The target is regulatory protein RecX from Candidatus Glomeribacter gigasporarum.

Target sequence (residues written without a prefix): MSDARFAEHLVAQRAARFGVRKIIAELKQHAVDEAQLAVLSAQLRESELARARAVWQKKYGSAPKTPAERARQMRFLAMRGFEADTLHPLFKNNL

Starting antibody Fv (heavy chain H: and light chain L:, each numbered sequentially): VH: EVQLEQSGAELMKPGASVKISCKATGYILKYYITEWIKQRPGHSLEWIGEIDPLKGKAYYNEKVKGKVTFTADASSNTAYMQLSSLTSEDSAVYYCARFDWALDYWGQGTTLTVSS VL: DIELTQSPATLSVTPGDSVSLSCRASQSAIWFLHWYQQKSHESPRLLIKYVKSLESGIPSRFSGSGSGTDFTLSINSVETEDFGVYFCQQNWEKPSTFGGGTKLDIK

A model of the two together, with the target as the first chain:
């Protein structure tokens, strides 16, 4: 498997469960070149809101009823590697 | 309009106890975590802890374990912090603050002076 | 505990200058980092939440950046009402902690 195909395969295996921060960190451990990292990072960020919503739907499925519950749900998604720019719009307007 | 109104300044002797109130207006207190912060002159802000009235749970900074108790009363929409066994180290301004994304509204502060 | 170190302790500027205030965490706070302003004899006021999300009613000359352990509050063209003390706060890990503050003074 070429390095380029390996990186695309890893992203495909991880994107349903993890945010861009976690996926890029894992790709860096496999010595993926910087040009490919930039391309994959941009692609992951473009889809990240939809992917974060899917992970949220599977784990919780109902909107938080209190600010404390919202913070707990956001913390779970932050641990999965989703970024603030994704999670603020998600919990503000997009659940 | 969201507002947190704290009880007035207190002058206390060492060994006494004091209870500081934090009355919420413009929102239902039990659905929000209320945090308590200490500020001594010349020192930074120090997180004392928080209360989640809906879950009936309070969390305390280890540094204040056994000194501080948080309560909340839904009928008066008021949170309380009790400090016991007062010493001069307890002289500070104490704030309550509402958690919503971050500490978005703060009380005006309650000055506590503990002198012999 | 996550310790937050703010620098400089004091920053003297002329209105119209642009400034950056540093907050460094002893271990990662990821992006659970917030900024507050406290003027003399007042309560702190929330400026920025989650590194860069500007609180409603805060002027756009304020901005935040950073992640992990290094965070910055920037003020573009300081105005006279901006003088005061600025605190960073993390709430990623309990206990929540605040930095020591940066005092923004008029030169």
């Amino acid at each position: 498997m070429s390095d380029a195909r390996f990186a695309e395969h890893l992203v495909a295996q991880r994107a349903a469960r993890f945010g861009v921060r976690k996926i890029i960190a894992e790709l860096k451990q496999h010595a993926v070149d910087e040009a490919q990292l930039a391309v994959l990072s941009a692609q992951l960020r473009e889809s990240e809101l939809a992917r974060a919503r899917a992970v949220w739907q599977k784990k919780y499925g109902s909107a938080p009823k209190t600010p404390a519950e919202r913070a707990r749900q956001m913390r779970f998604l932050a641990m999965r590697g989703f970024e603030a720019d994704t999670l603020h719009p998600l919990f503000k307007n997009n659940l | 309009e969201v507002q947190l109104e704290q009880s007035g300044a207190e002058l206390m002797k060492p060994g006494a106890s004091v209870k500081i109130s934090c009355k919420a207006t413009g929102y239902i207190l039990k659905y929000y975590i209320t945090e308590w912060i200490k500020q001594r002159p010349g020192h930074s802000l120090e997180w004392i802890g928080e209360i989640d009235p809906l879950k009936g749970k309070a969390y305390y900074n280890e540094k204040v374990k056994g000194k501080v108790t948080f309560t909340a009363d839904a009928s008066s929409n008021t949170a309380y912090m009790q400090l016991s066994s007062l010493t001069s180290e307890d002289s500070a301004v104490y704030y309550c603050a509402r958690f919503d994304w971050a500490l978005d509204y703060w009380g005006q502060g309650t000055t506590l002076t503990v002198s012999s | 505990d996550i310790e937050l170190t703010q620098s400089p302790a004091t920053l003297s500027v002329t209105p119209g200058d642009s400034v950056s205030l540093s907050c460094r965490a002893s271990q990662s706070a990821i992006w659970f980092l917030h900024w507050y302003q406290q003027k003399s004899h007042e309560s702190p006021r929330l400026l920025i939440k989650y590194v860069k999300s500007l609180e409603s009613g805060i002027p756009s000359r304020f901005s935040g950046s950073g992640s992990g352990t290094d965070f910055t509050l920037s003020i573009n063209s300081v105005e006279t009402e901006d003088f005061g003390v600025y605190f960073c706060q993390q709430n990623w890990e309990k206990p929540s902690t605040f930095g020591g503050g940066t005092k923004l003074d008029i030169k």

All structures and binding effects here are computational predictions, with no experimental measurement behind them.

## Round 1

When it comes to H:I33S with L:E93Q, predicted binding improves. In CDR-H1, isoleucine packs against A68, whereas serine only grazes it. In CDR-L3, glutamate has no stable contact, while glutamine brushes R75, and the backbone of L:N91 gains a hydrogen bond to that arginine. The new bond may explain the improvement, but neither mutation can be credited alone. Both enter the parent sequence.

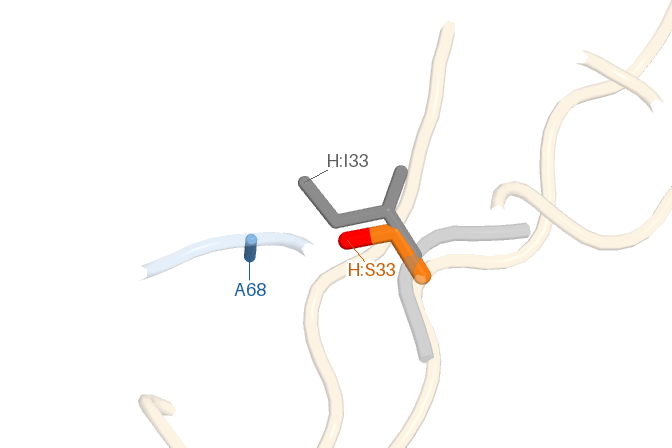
H:I33S beside A68, with the old side chain gray, the new one orange and target residues blue. Dashes in these pictures mark polar contacts in a single prediction; only those that persist from model to model count as bonds in the text.

## Round 2

For the binder carrying L:W31T, L:K49S and L:S53L, predicted association is strongly disfavored relative to the parent sequence. The variant cannot be placed reliably on the target. In the parent, L:W31 of CDR-L1 covers M74, A78, E83, A84 and L87 and hydrogen-bonds to the F82 backbone, while framework L:K49 and CDR-L2 residue L:S53 merely skim H88. Losing the large ring is the likeliest cause, although it is not tested separately.

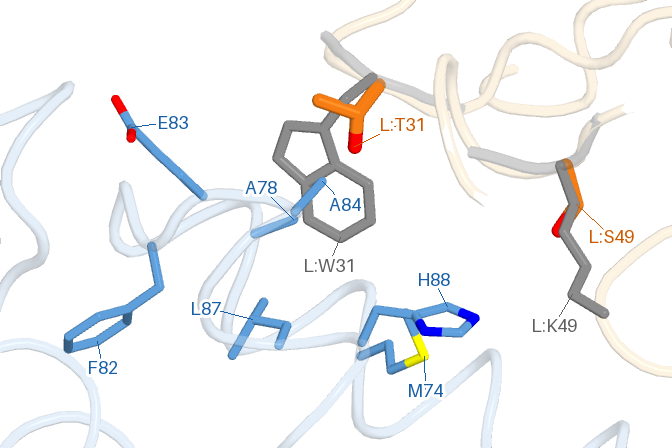
L:W31T and L:K49S overlaid on the parent pose, near M74, A78, F82, L87 and H88.

## Round 3

The computed effect of H:D100W is highly unfavorable for binding. This CDR-H3 aspartate packs against P67 and forms a salt bridge with R70. Tryptophan keeps the P67 contact and makes a backbone hydrogen bond to R70, which apparently cannot replace the charge pair.

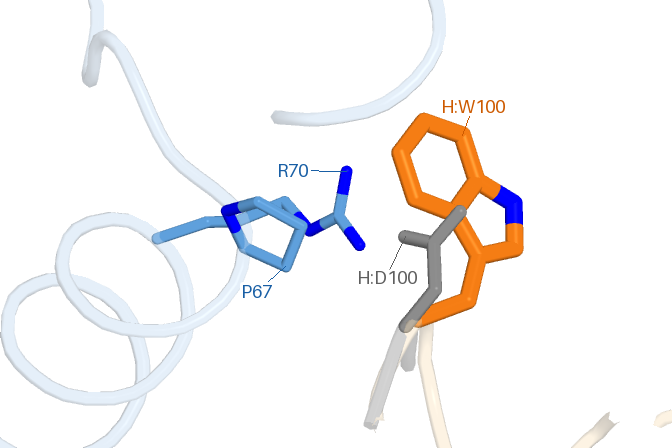
H:D100W with P67 and R70.

## Round 4

H:Y31F is evaluated for its effect on binding, and the prediction is roughly neutral. The CDR-H1 tyrosine lightly touches T66 and P67, and phenylalanine rests against T66. The hydroxyl therefore seems dispensable, but the parent sequence keeps tyrosine.

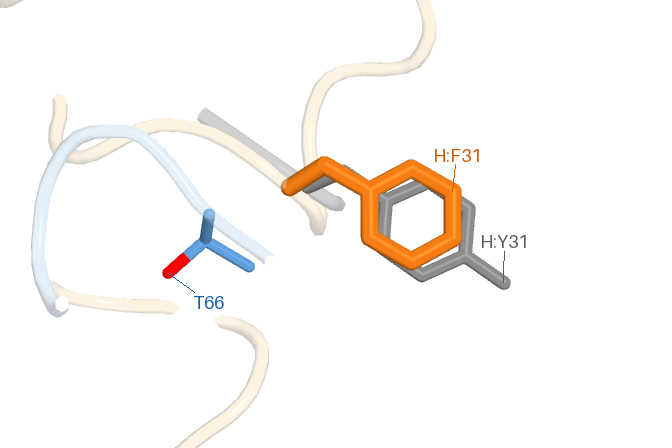
H:Y31F next to T66.

## Round 5

With H:D52T and L:S53E, predicted binding becomes much worse. In CDR-H2, threonine loses the aspartate's faint contacts with A68 and R72. The binder adopts a different pose, in which L:E53 pairs with R21 instead of lying near H88. A new salt bridge need not be a gain when the whole interface moves.

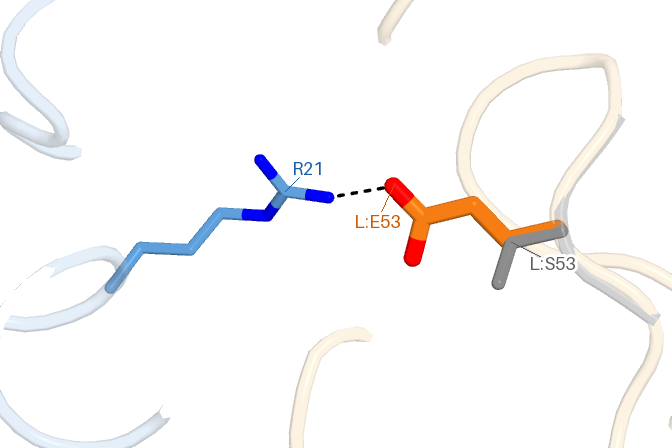
L:S53E and R21, with the parent binder overlaid on the variant's pose.

## Round 6

For the binder carrying L:N91L, modelled association is far less favorable than for the parent sequence. The backbone hydrogen bond from this CDR-L3 position to R75 gives way to a glancing contact, and H:W101 no longer packs against target F91. Leucine has the same backbone groups, so asparagine probably helps by holding the loop in a suitable shape.

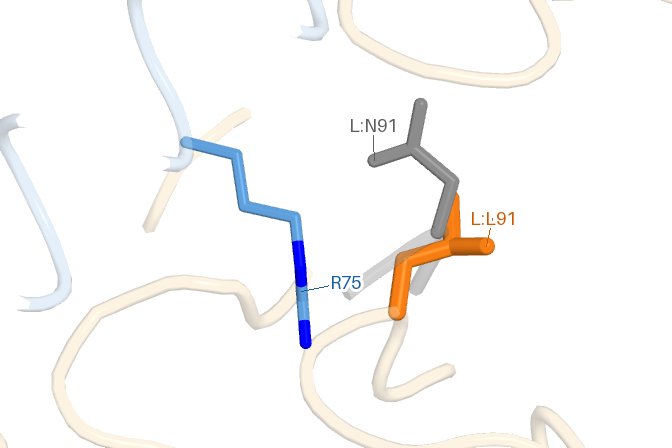
L:N91L beside R75.

## Round 7

The predicted effect of H:K55D, L:W31F and L:W92M together is favorable. In CDR-H2, aspartate makes no stable contact but removes a positive charge close to R72, plausibly relieving repulsion. L:F31 retains A78, E83, A84 and L87, giving up M74 and the hydrogen bond to F82. In CDR-L3, L:M92 keeps the backbone bond to R75 and the packing on M79, but no longer packs against R75 or A78.

Elsewhere, L:F32 gains M74, L:I30 gains M79 and H:F99 gains A68, suggesting that smaller side chains let their neighbors settle closer. All three mutations are carried forward, their individual contributions unresolved.

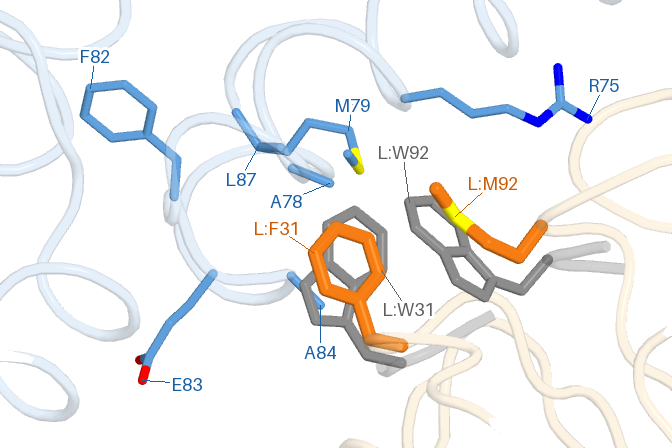
L:W31F and L:W92M among R75, A78, M79, F82, E83, A84 and L87.

## Round 8

The combination L:F31I, L:F32Y and L:Y50N is assessed, and the computed verdict is strongly unfavorable. No dependable binding mode emerges. In the parent, L:F31 covers the patch from A78 to L87, L:F32 meets M74, R75 and A78, and L:Y50 of CDR-L2 meets M74 and H88. Removing two rings and adding a hydroxyl to the third probably disrupts this largely hydrophobic packing.

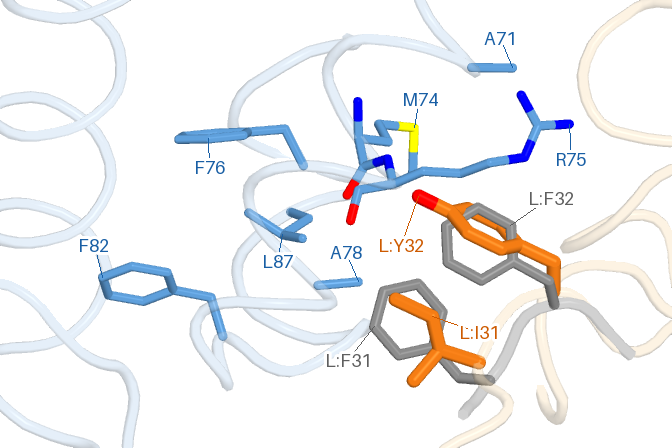
L:F31I and L:F32Y overlaid on the parent pose, near M74, R75, A78 and L87.

## Round 9

As for L:I30V, L:F31W and L:M92W, predicted binding gets worse. L:W31 regains M74 and the F82 hydrogen bond, and L:W92 reaches A78. However, CDR-L1 position L:30 trades A78 and M79 for R21, L:F32 loses M74 and H:F99 loses A68. This fits the idea that the tryptophans crowd their neighbors, though the shorter valine could also be responsible.

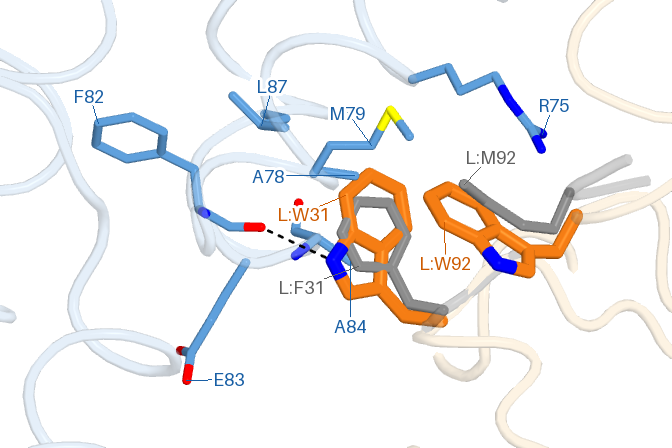
L:F31W and L:M92W with R75, A78, M79, F82 and L87.

## Round 10

For the binder carrying H:Y31Q, L:Y50M and L:S53K, association is predicted to be much weaker than the parent's. H:Q31 packs against T66 and forms a main-chain hydrogen bond with A68, and L:K53 rests on H88, but L:M50 only brushes M74 and H88, where tyrosine packs. CDR-H2 picks up A68, E69 and R72, while H:F99 loses P67 and A68 and H:W101 loses R70. The added contacts apparently do not offset the loss of aromatic packing.

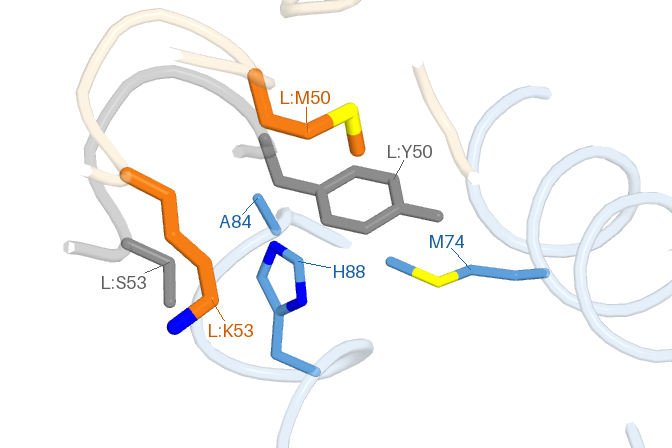
L:Y50M and L:S53K near M74, A84 and H88.

## Round 11

The modelled effect of L:S53Y is favorable for binding. Serine scarcely reaches H88, whereas tyrosine packs against it and hydrogen-bonds to both D85 and the A84 backbone. A long aromatic side chain with a polar tip seems well matched to this helical surface. The mutation joins the parent sequence.

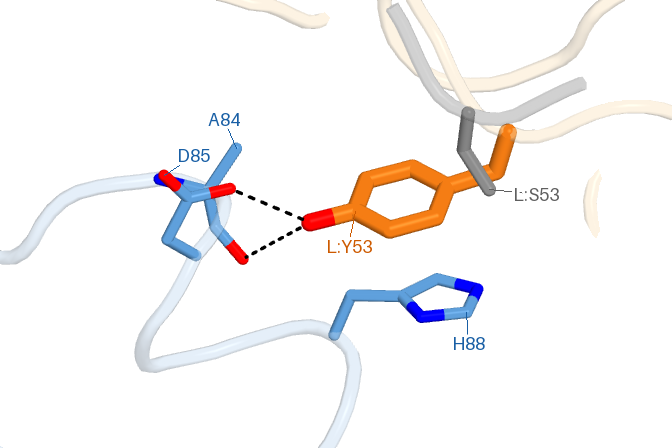
L:S53Y with A84, D85 and H88.

## Round 12

L:F32I is evaluated, and the prediction for binding is sharply unfavorable. The CDR-L1 phenylalanine lies against M74, R75 and A78, while isoleucine just reaches A78. L:I30 also loses A78, H:F99 loses A68 and L:Y53 loses its bond to A84, despite new CDR-H2 contacts with A68, E69 and R72. Hydrophobicity alone seems insufficient without the ring's reach and flat shape.

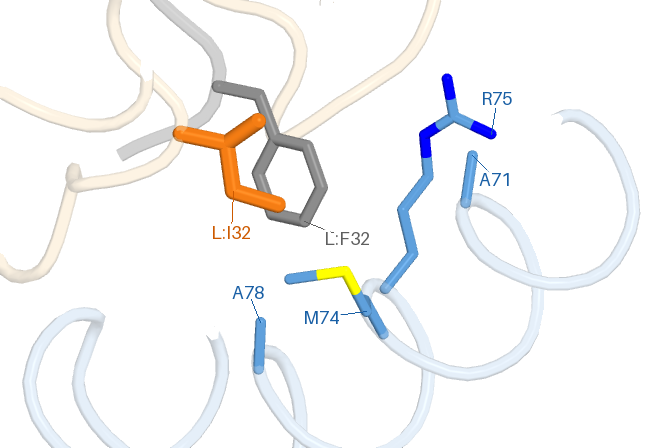
L:F32I beside A71, M74, R75 and A78.

## Round 13

When it comes to H:Y31L, predicted binding falls steeply. Both side chains only graze T66 and P67, so the contacts do not explain the result. Since phenylalanine is tolerated, the ring may help shape CDR-H1.

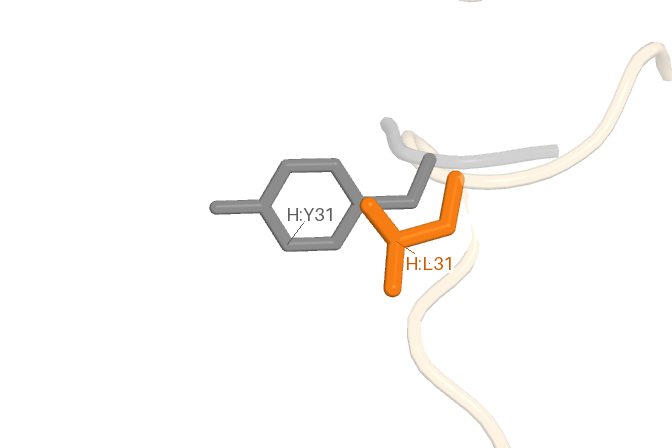
H:Y31L, with no target residue close enough to be drawn.

## Round 14

For the binder carrying H:W101Y, computed association is disfavored relative to the parent sequence. This CDR-H3 tryptophan spans R70, M74, H88, F91 and K92. Tyrosine keeps only R70, and H:L54 gains a contact with E69. The smaller ring presumably cannot fill the space between the target helices.

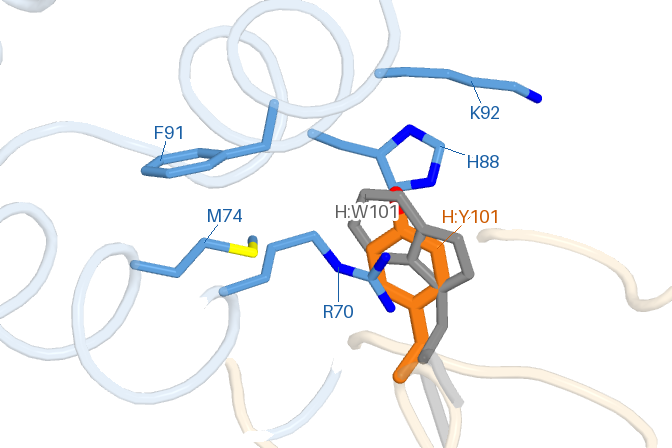
H:W101Y among R70, M74, H88, F91 and K92.

## Round 15

The predicted effect of L:F31K, L:Y50R and L:Y53L is severely unfavorable, and the model finds no reliable placement. The parent's three rings cover A78, E83, A84, L87, M74 and H88, with L:Y53 also supplying hydrogen bonds. Charged side chains likely suit the hydrophobic parts of this surface poorly, and leucine has no hydroxyl to offer D85 or A84.

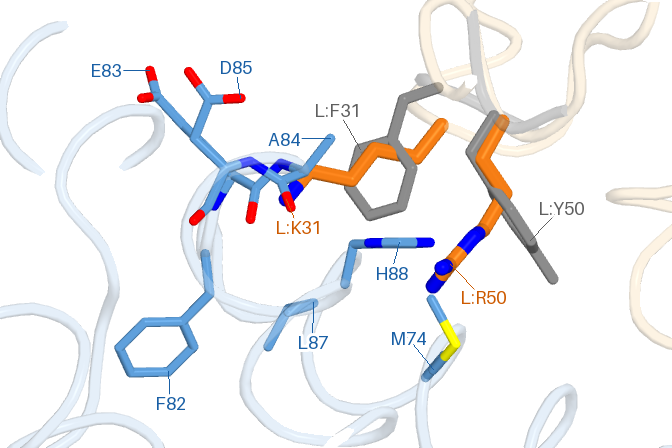
L:F31K and L:Y50R overlaid on the parent pose, near M74, E83, A84, L87 and H88.

## Final design

The best design is that of round 11, carrying H:I33S, H:K55D, L:W31F, L:S53Y, L:W92M and L:E93Q. It is predicted to bind far better than the starting Fv, with a confidently modelled interface.

Final sequence: VH: EVQLEQSGAELMKPGASVKISCKATGYILKYYSTEWIKQRPGHSLEWIGEIDPLDGKAYYNEKVKGKVTFTADASSNTAYMQLSSLTSEDSAVYYCARFDWALDYWGQGTTLTVSS VL: DIELTQSPATLSVTPGDSVSLSCRASQSAIFFLHWYQQKSHESPRLLIKYVKYLESGIPSRFSGSGSGTDFTLSINSVETEDFGVYFCQQNMQKPSTFGGGTKLDIK

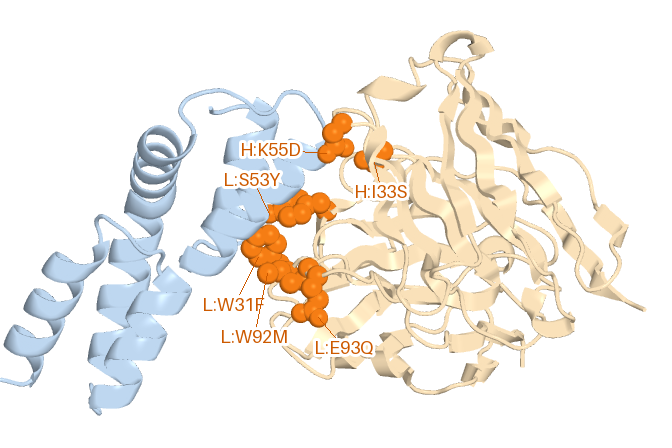
The final complex, with the target pale blue, the binder pale orange and side chains that differ from the start as orange spheres.

## What the target wants

The predictions favor aromatic packing on the helical surface around M74. Single mutations support tryptophan at H:101, reaching from R70 to F91 and K92; phenylalanine at L:32, against M74, R75 and A78; and tyrosine at L:53, meeting A84, D85 and H88. Rings at L:31 and L:50 also appear valuable, though they are only changed alongside other positions. H:Y32 and H:F99 cover the stretch from P67 to A71, and L:K52 pairs with D85, but these three are untested.

The favored polar features are an acidic H:100 opposite R70 and backbone hydrogen bonds from L:N91 and L:M92 to R75. On combined mutations alone, the predictions also prefer phenylalanine at L:31 and methionine at L:92 to a pair of tryptophans, and aspartate to lysine at H:55 near R72.

They argue against replacing interface rings with small, aliphatic or charged side chains, against leucine at L:91 or H:31, and against gaining peripheral contacts at the expense of central packing.